User: The target is acylphosphatase from the PVC group.

Target sequence: MKSPGEQRREIFYSGHVQGVGFRYSVCHLAQRYEVSGFVRNLPDGRVHVVIEGPIKELRGLTTDIAQKMEHYIRSTKTSDLDASGEFEGFGIRF

Starting binder: SELFDYYLKELKINLIVLKMIKRFKKELRRRIREGKEELKEAEEEKKEEIREQIEIYKNDLEHSINYEEKAKKRKKVLIAILAILGPQ

Predicted structure:
């Protein structure tokens, strides 16, 4: 179920992003925003973040992650989509 | 006070993260157990893939435990700060 005005952002982080607490740092930051979704490690060594919410919240969280994790991130791929409304809360997935 | 409210919010977030880590560790342990059982009955050509996956989960579990310990230390610090400040 999606709310009007909500969007979805998919982000793939490359770099030294696994084994350094990246996922838990994202979870901590996400609690400060009105977002739902998840973070997970990918088998190819990237970290995958999916967030849904008001676009202002998605932008804020994305900026915070980039600033706090700057040392770990070498490149980022971002896609913006309509929200699916499928998530309750934010968590870590496999 | 604003300072008290700030640290109270930090403690609440920290507790949410600790709960998340606990759930994730439980699932990792379950997956390791299931992988070991799968290994017993797997065809030889599949065993190395299964072993590799188990090692990935074990490494992830170790990192999760380490992060959990850091979060527990932060919890103690936040509680001490809140006790000193008082709710005012």
């Amino acid at each position: 179920m999606k709310s009007p005005g909500e969007q979805r952002r998919e982000i793939f982080y490359s770099g030294h992003v696994q084994g350094v607490g990246f996922r838990y740092s994202v979870c901590h930051l996400a609690q400060r925003y009105e977002v739902s979704g998840f973070v997970r490690n990918l088998p190819d060594g990237r970290v995958h973040v999916v967030i849904e919410g008001p676009i202002k919240e998605l932008r804020g969280l994305t900026t915070d992650i980039a600033q706090k994790m700057e040392h770990y991130i070498r490149s980022t791929k971002t896609s913006d989509l309509d929200a699916s409304g499928e998530f309750e809360g934010f968590g870590i997935r496999f | 006070s604003e300072l008290f409210d700030y640290y109270l919010k930090e403690l609440k977030i920290n507790l949410i993260v600790l709960k998340m880590i606990k759930r994730f560790k439980k699932e990792l342990r379950r997956r390791i157990r299931e992988g070991k059982e799968e290994l017993k009955e797997a065809e030889e050509e599949k065993k190395e893939e299964i072993r590799e996956q188990i090692e990935i989960y074990k490494n992830d579990l170790e990192h999760s435990i380490n992060y959990e310990e850091k979060a527990k230390k932060r919890k103690k610090v936040l509680i001490a700060i809140l006790a000193i400040l008082g709710p005012q």

Advisor: All structures and outcomes here are computed, and none has been measured experimentally.

User: What does Phe24Glu do, in the binder's first helix?

Advisor: The modelled interface deteriorates sharply. Glu24 keeps phenylalanine's contacts with target Ile92 and Phe94, adding a salt bridge to target Arg23 and a hydrogen bond to target Tyr24, while binder Tyr57 leaves Phe94. Partly burying a charge may cost more than these bonds repay. The starting design remains the reference.

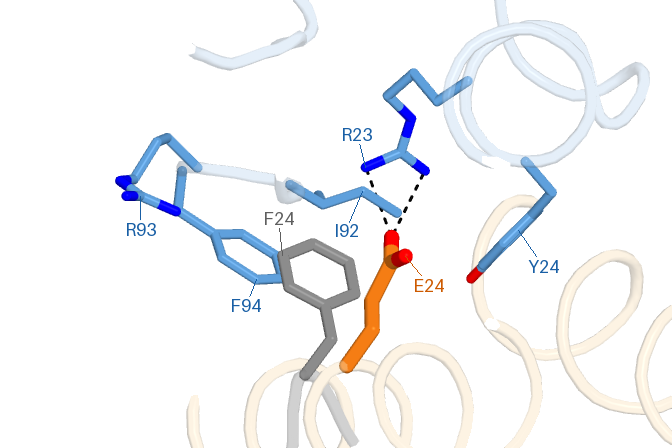
Phe24Glu, with the old side chain gray, the new one orange, and target Arg23, Tyr24, Ile92 and Phe94 blue. Each close-up shows one of several predicted models, with close polar atoms joined by dashes; only those that persist from model to model count as bonds in the text.

User: And Phe24Glu+His63Glu, which adds an edit in the second helix?

Advisor: Predicted binding is stronger, and this pair becomes the reference. His63 only rests against target Gly19, whereas Glu63 also hydrogen-bonds to the target backbone at Val20 and Gly21 and pairs with Arg23. Only His63Glu separates this round from the first, so it accounts for the recovery, probably because a carboxylate suits backbone amides beside an arginine.

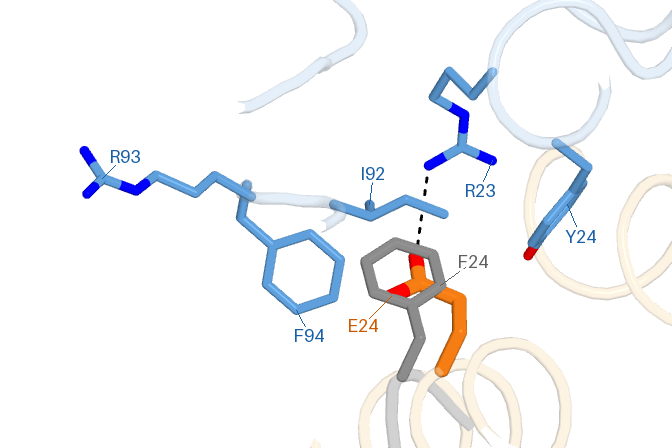
Phe24Glu beside target Arg23, Ile92 and Phe94.

User: What about Glu27Leu+Ser64Asp, one in each helix?

Advisor: The modelled interface deteriorates, so neither edit is kept. Leu27 lies against target Phe94 as glutamate does. Asp64 retains serine's contact with target Tyr24, adding a hydrogen bond there and a salt bridge to target Arg23. These gains leave the decline unexplained.

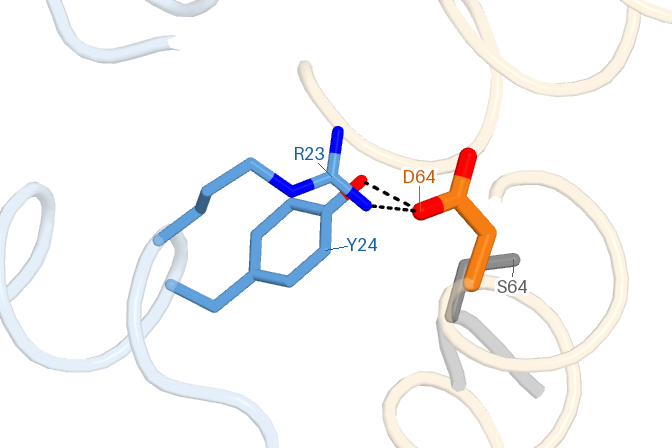
Ser64Asp with target Arg23 and Tyr24.

User: How does Glu27Thr+Ser64Asp fare?

Advisor: Predicted binding is much weaker than the reference's. Asp64 makes the same new bonds, and Thr27 still meets target Phe94. The steeper fall than in the previous round traces to threonine, perhaps because its branched side chain suits a helix less than leucine does.

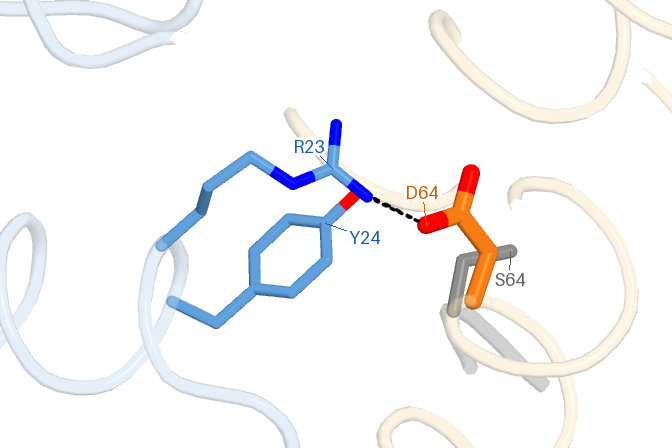
Ser64Asp near target Arg23 and Tyr24.

User: What happens with Ile13Asn+Glu63Asn?

Advisor: The modelled interface deteriorates severely, and the binder cannot be placed reliably. In the reference, first-helix Ile13 sits against target His28 and Gln31, while Glu63 holds the target's glycine-rich loop and Arg23. Losing either the hydrophobic side chain or the charge could be responsible.

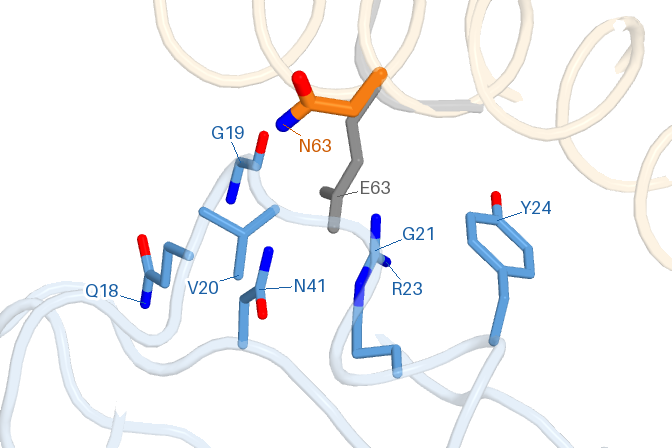
Glu63Asn, overlaid on the earlier design's pose, with target Gly19, Val20, Gly21 and Arg23.

User: And Arg31Ser+Glu63Gln?

Advisor: Predicted binding is far weaker. In the first helix, Ser31 loses arginine's contact with target Phe94. Gln63 trades the loop contacts and salt bridge for a hydrogen bond to target Arg23. That suggests glutamate's charge matters, though either edit may contribute.

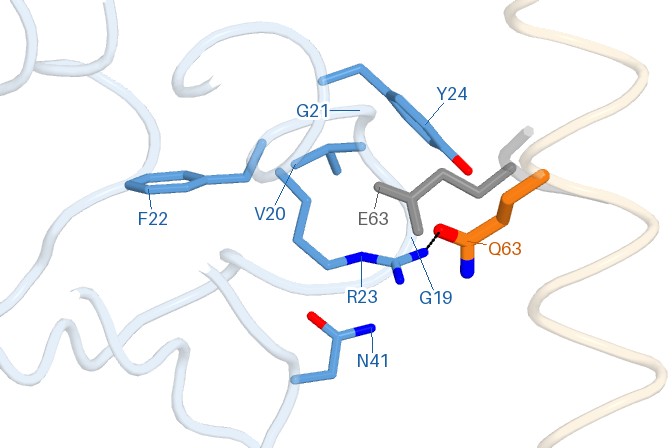
Glu63Gln beside target Gly19, Val20, Gly21 and Arg23.

User: What does Glu27Asp+Arg31Gln do?

Advisor: It makes predicted binding weaker. Both original side chains lean on target Phe94; Asp27 still does, but Gln31 has no lasting contact. Less cover for that ring is a plausible cause, as is aspartate's poorer fit in a helix.

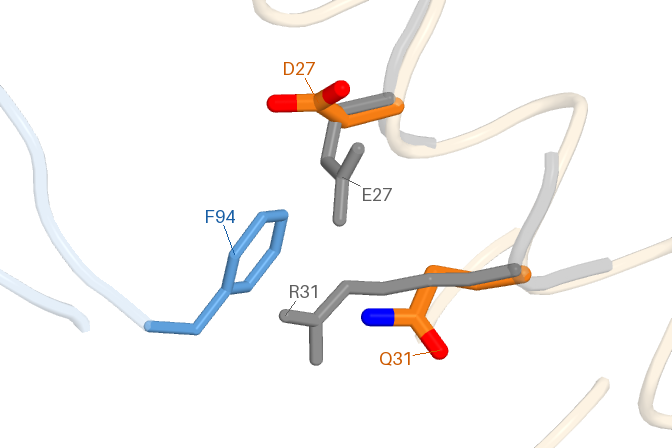
Glu27Asp+Arg31Gln around target Phe94.

User: What about Ile56Phe, in the second helix?

Advisor: The modelled interface improves, and Phe56 joins the reference. Isoleucine makes no consistent target contact, whereas phenylalanine reaches target Asn41, Leu42 and Pro43. The longer, flat side chain probably helps by covering this patch. Binder Ser64 also regains a hydrogen bond to target Tyr24.

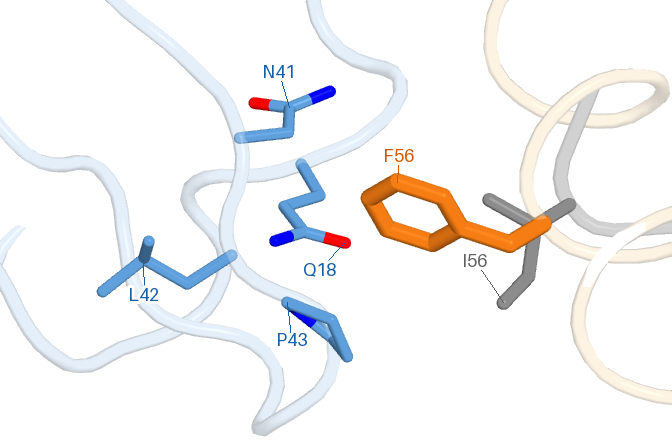
Ile56Phe with target Asn41, Leu42 and Pro43.

User: How does Glu24Tyr+Phe56Ile compare?

Advisor: Predicted binding is about unchanged, so the reference stands. Ile56 gives up the patch around target Leu42. The binder's new Tyr24 touches target Ile92 and Phe94, and replaces the salt bridge to target Arg23 with a hydrogen bond. Since Phe56Ile undoes a gain, tyrosine appears to compensate.

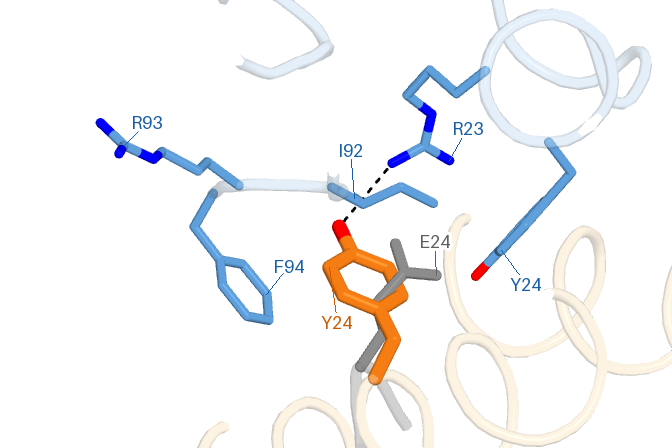
Glu24Tyr among target Arg23, Ile92 and Phe94.

User: And Arg31Ile+Phe56Gln?

Advisor: The modelled interface deteriorates. Ile31 preserves the contact with target Phe94, but Gln56 merely grazes target Gln18 and Asn41. Losing the ring's packing is the likelier cause, although this round does not isolate it.

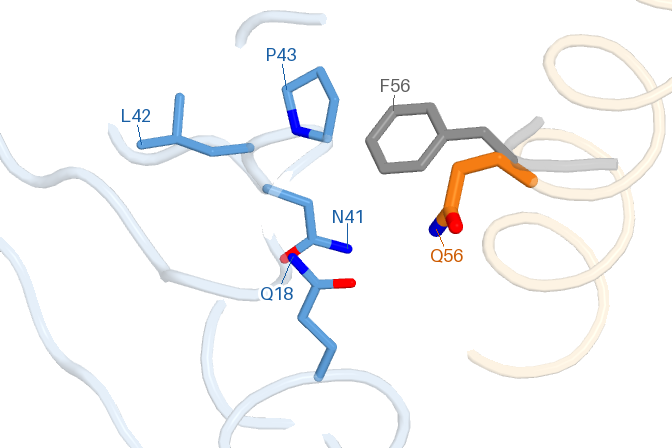
Phe56Gln near target Gln18, Asn41, Leu42 and Pro43.

User: What comes of Tyr6Asn+Phe56Trp?

Advisor: Much weaker predicted binding. Early in the first helix, Asn6 loses tyrosine's faint contact with target Arg32. Trp56 covers the same residues as phenylalanine, while binder Glu24 parts from target Tyr24. The bulkier ring might shift the binder, but the two edits' effects cannot be separated.

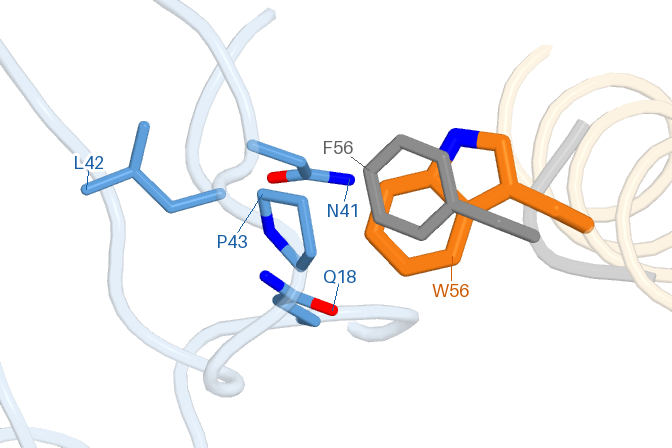
Phe56Trp beside target Asn41, Leu42 and Pro43.

User: What about Ser64Asn+Arg74Tyr, both in the second helix?

Advisor: The modelled interface improves, and both edits enter the reference. Local contacts do not show why: Asn64 loses serine's hydrogen bond and only brushes target Tyr24, while Tyr74, like arginine, hardly reaches target His28. Binder Tyr6 and Lys9 now settle against target Arg32, so the benefit may be indirect.

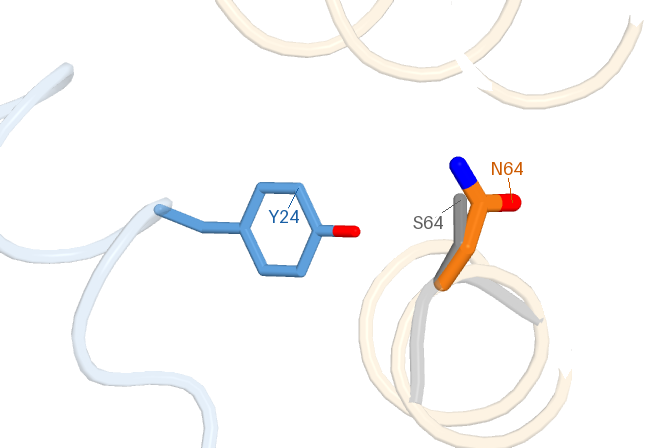
Ser64Asn next to target Tyr24.

User: And Lys9Trp+Met20Ser, in the first helix?

Advisor: Predicted binding becomes far weaker. Trp9 stays against target Arg32 and removes a close approach of positive charges, but binder Tyr6 loses its contact there. Ser20 exchanges methionine's packing against target Cys27 for a hydrogen bond to the backbone of target Ile92. The lost hydrophobic contact may outweigh the gains.

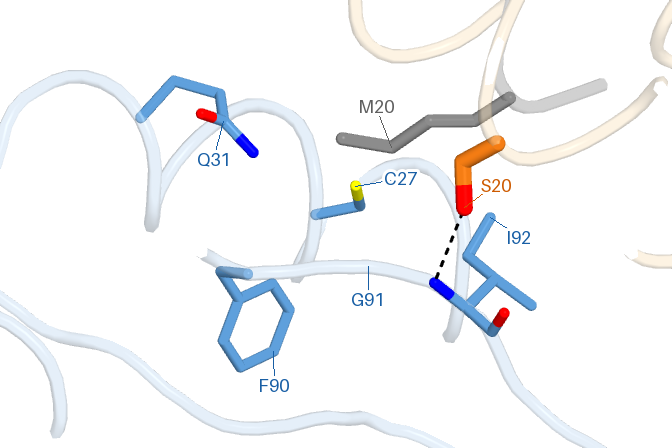
Met20Ser with target Cys27, Gly91 and Ile92.

User: How does Ile13Leu+Glu24Asp do?

Advisor: The modelled interface deteriorates greatly, conservative as both edits look. Leu13 keeps target Gln31 and Arg32 but loses His28. The shorter Asp24 still hydrogen-bonds to target Tyr24, yet misses Arg23 and Ile92. Shape at one position, reach at the other, or both seem to matter.

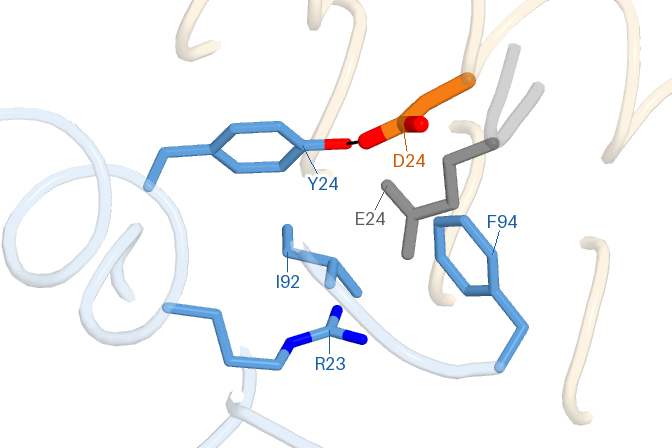
Glu24Asp among target Arg23, Tyr24, Ile92 and Phe94.

User: What does Tyr67Thr do, in the second helix?

Advisor: Predicted binding holds roughly level, and the reference keeps tyrosine. Tyr67 touches target Gly21 and Tyr24, whereas threonine meets only Tyr24, suggesting the ring's extra reach adds little.

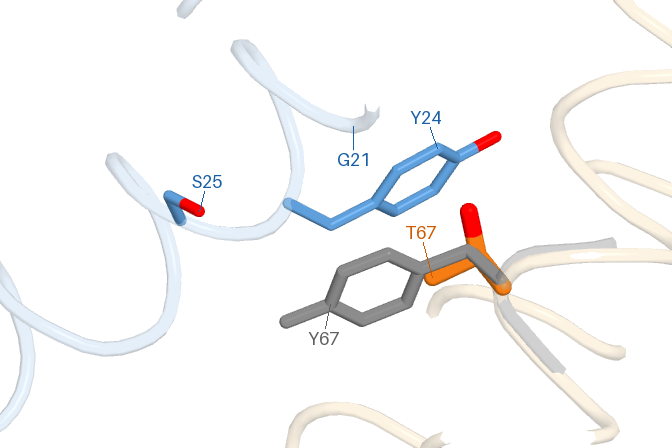
Tyr67Thr beside target Gly21 and Tyr24.

User: And Tyr6Lys+Asn64Asp?

Advisor: Here predicted binding is weaker. Asp64 again bonds with target Arg23 and Tyr24, but binder positions 6, 9 and 13 all lose contact with target Arg32. Lys6 may be repelled by that arginine, or Asp64 may crowd the binder's nearby negative charges.

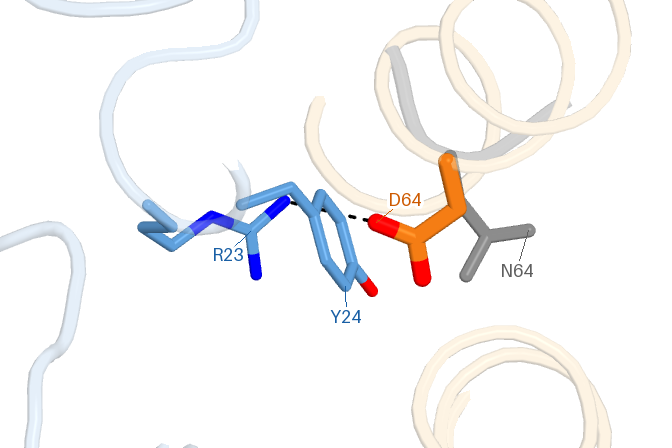
Asn64Asp with target Arg23 and Tyr24.

User: What happens with Glu27Lys+Asp60Phe?

Advisor: The modelled interface deteriorates steeply. Lys27 still touches target Phe94. In the second helix, Phe60 replaces aspartate's hydrogen bond to target Asn41 with packing against Asn41 and Phe94, while binder Glu24 loses its bonds to target Arg23 and Tyr24. Either the added bulk or the reversed charge could disturb this polar network.

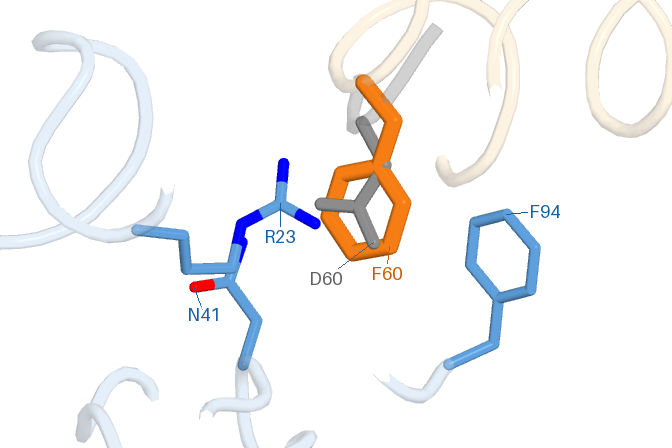
Asp60Phe near target Arg23, Asn41 and Phe94.

User: Which design is best overall?

Advisor: The reference carrying Phe24Glu+Ile56Phe+His63Glu+Ser64Asn+Arg74Tyr. Its predicted binding is much stronger than the starting design's, and its interface is modelled with confidence.

Final binder: SELFDYYLKELKINLIVLKMIKREKKELRRRIREGKEELKEAEEEKKEEIREQIEFYKNDLEENINYEEKAKKYKKVLIAILAILGPQ

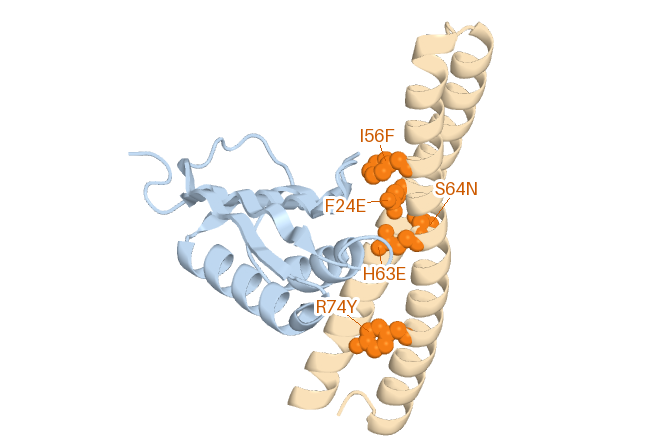
The final complex, with the target pale blue, the binder pale orange and side chains that differ from the start as orange spheres.

User: What does this target want from a binder?

Advisor: The predictions most clearly favor glutamate at binder position 63, facing the target's glycine-rich loop and Arg23, and phenylalanine at 56, covering target Asn41, Leu42 and Pro43. Position 24 accommodates glutamate or tyrosine, both reaching target Arg23 and Ile92, though glutamate fares badly without Glu63.

Evidence from paired edits is less certain. It favors keeping hydrophobic Ile13 and Met20 against the target helix, Tyr6 by target Arg32, Asp60 by target Asn41, and the long Glu27 and Arg31 around target Phe94. Asn64 and Tyr74 help as a pair. Separately, a single edit suggests that position 67 tolerates threonine.

The predictions disfavor designs with a neutral amide at 63, glutamine or tryptophan at 56, small polar residues at 13 or 20, or aspartate at 24. Every design with Asp64 also falls behind despite its extra salt bridge, so added contacts alone do not ensure a better modelled interface.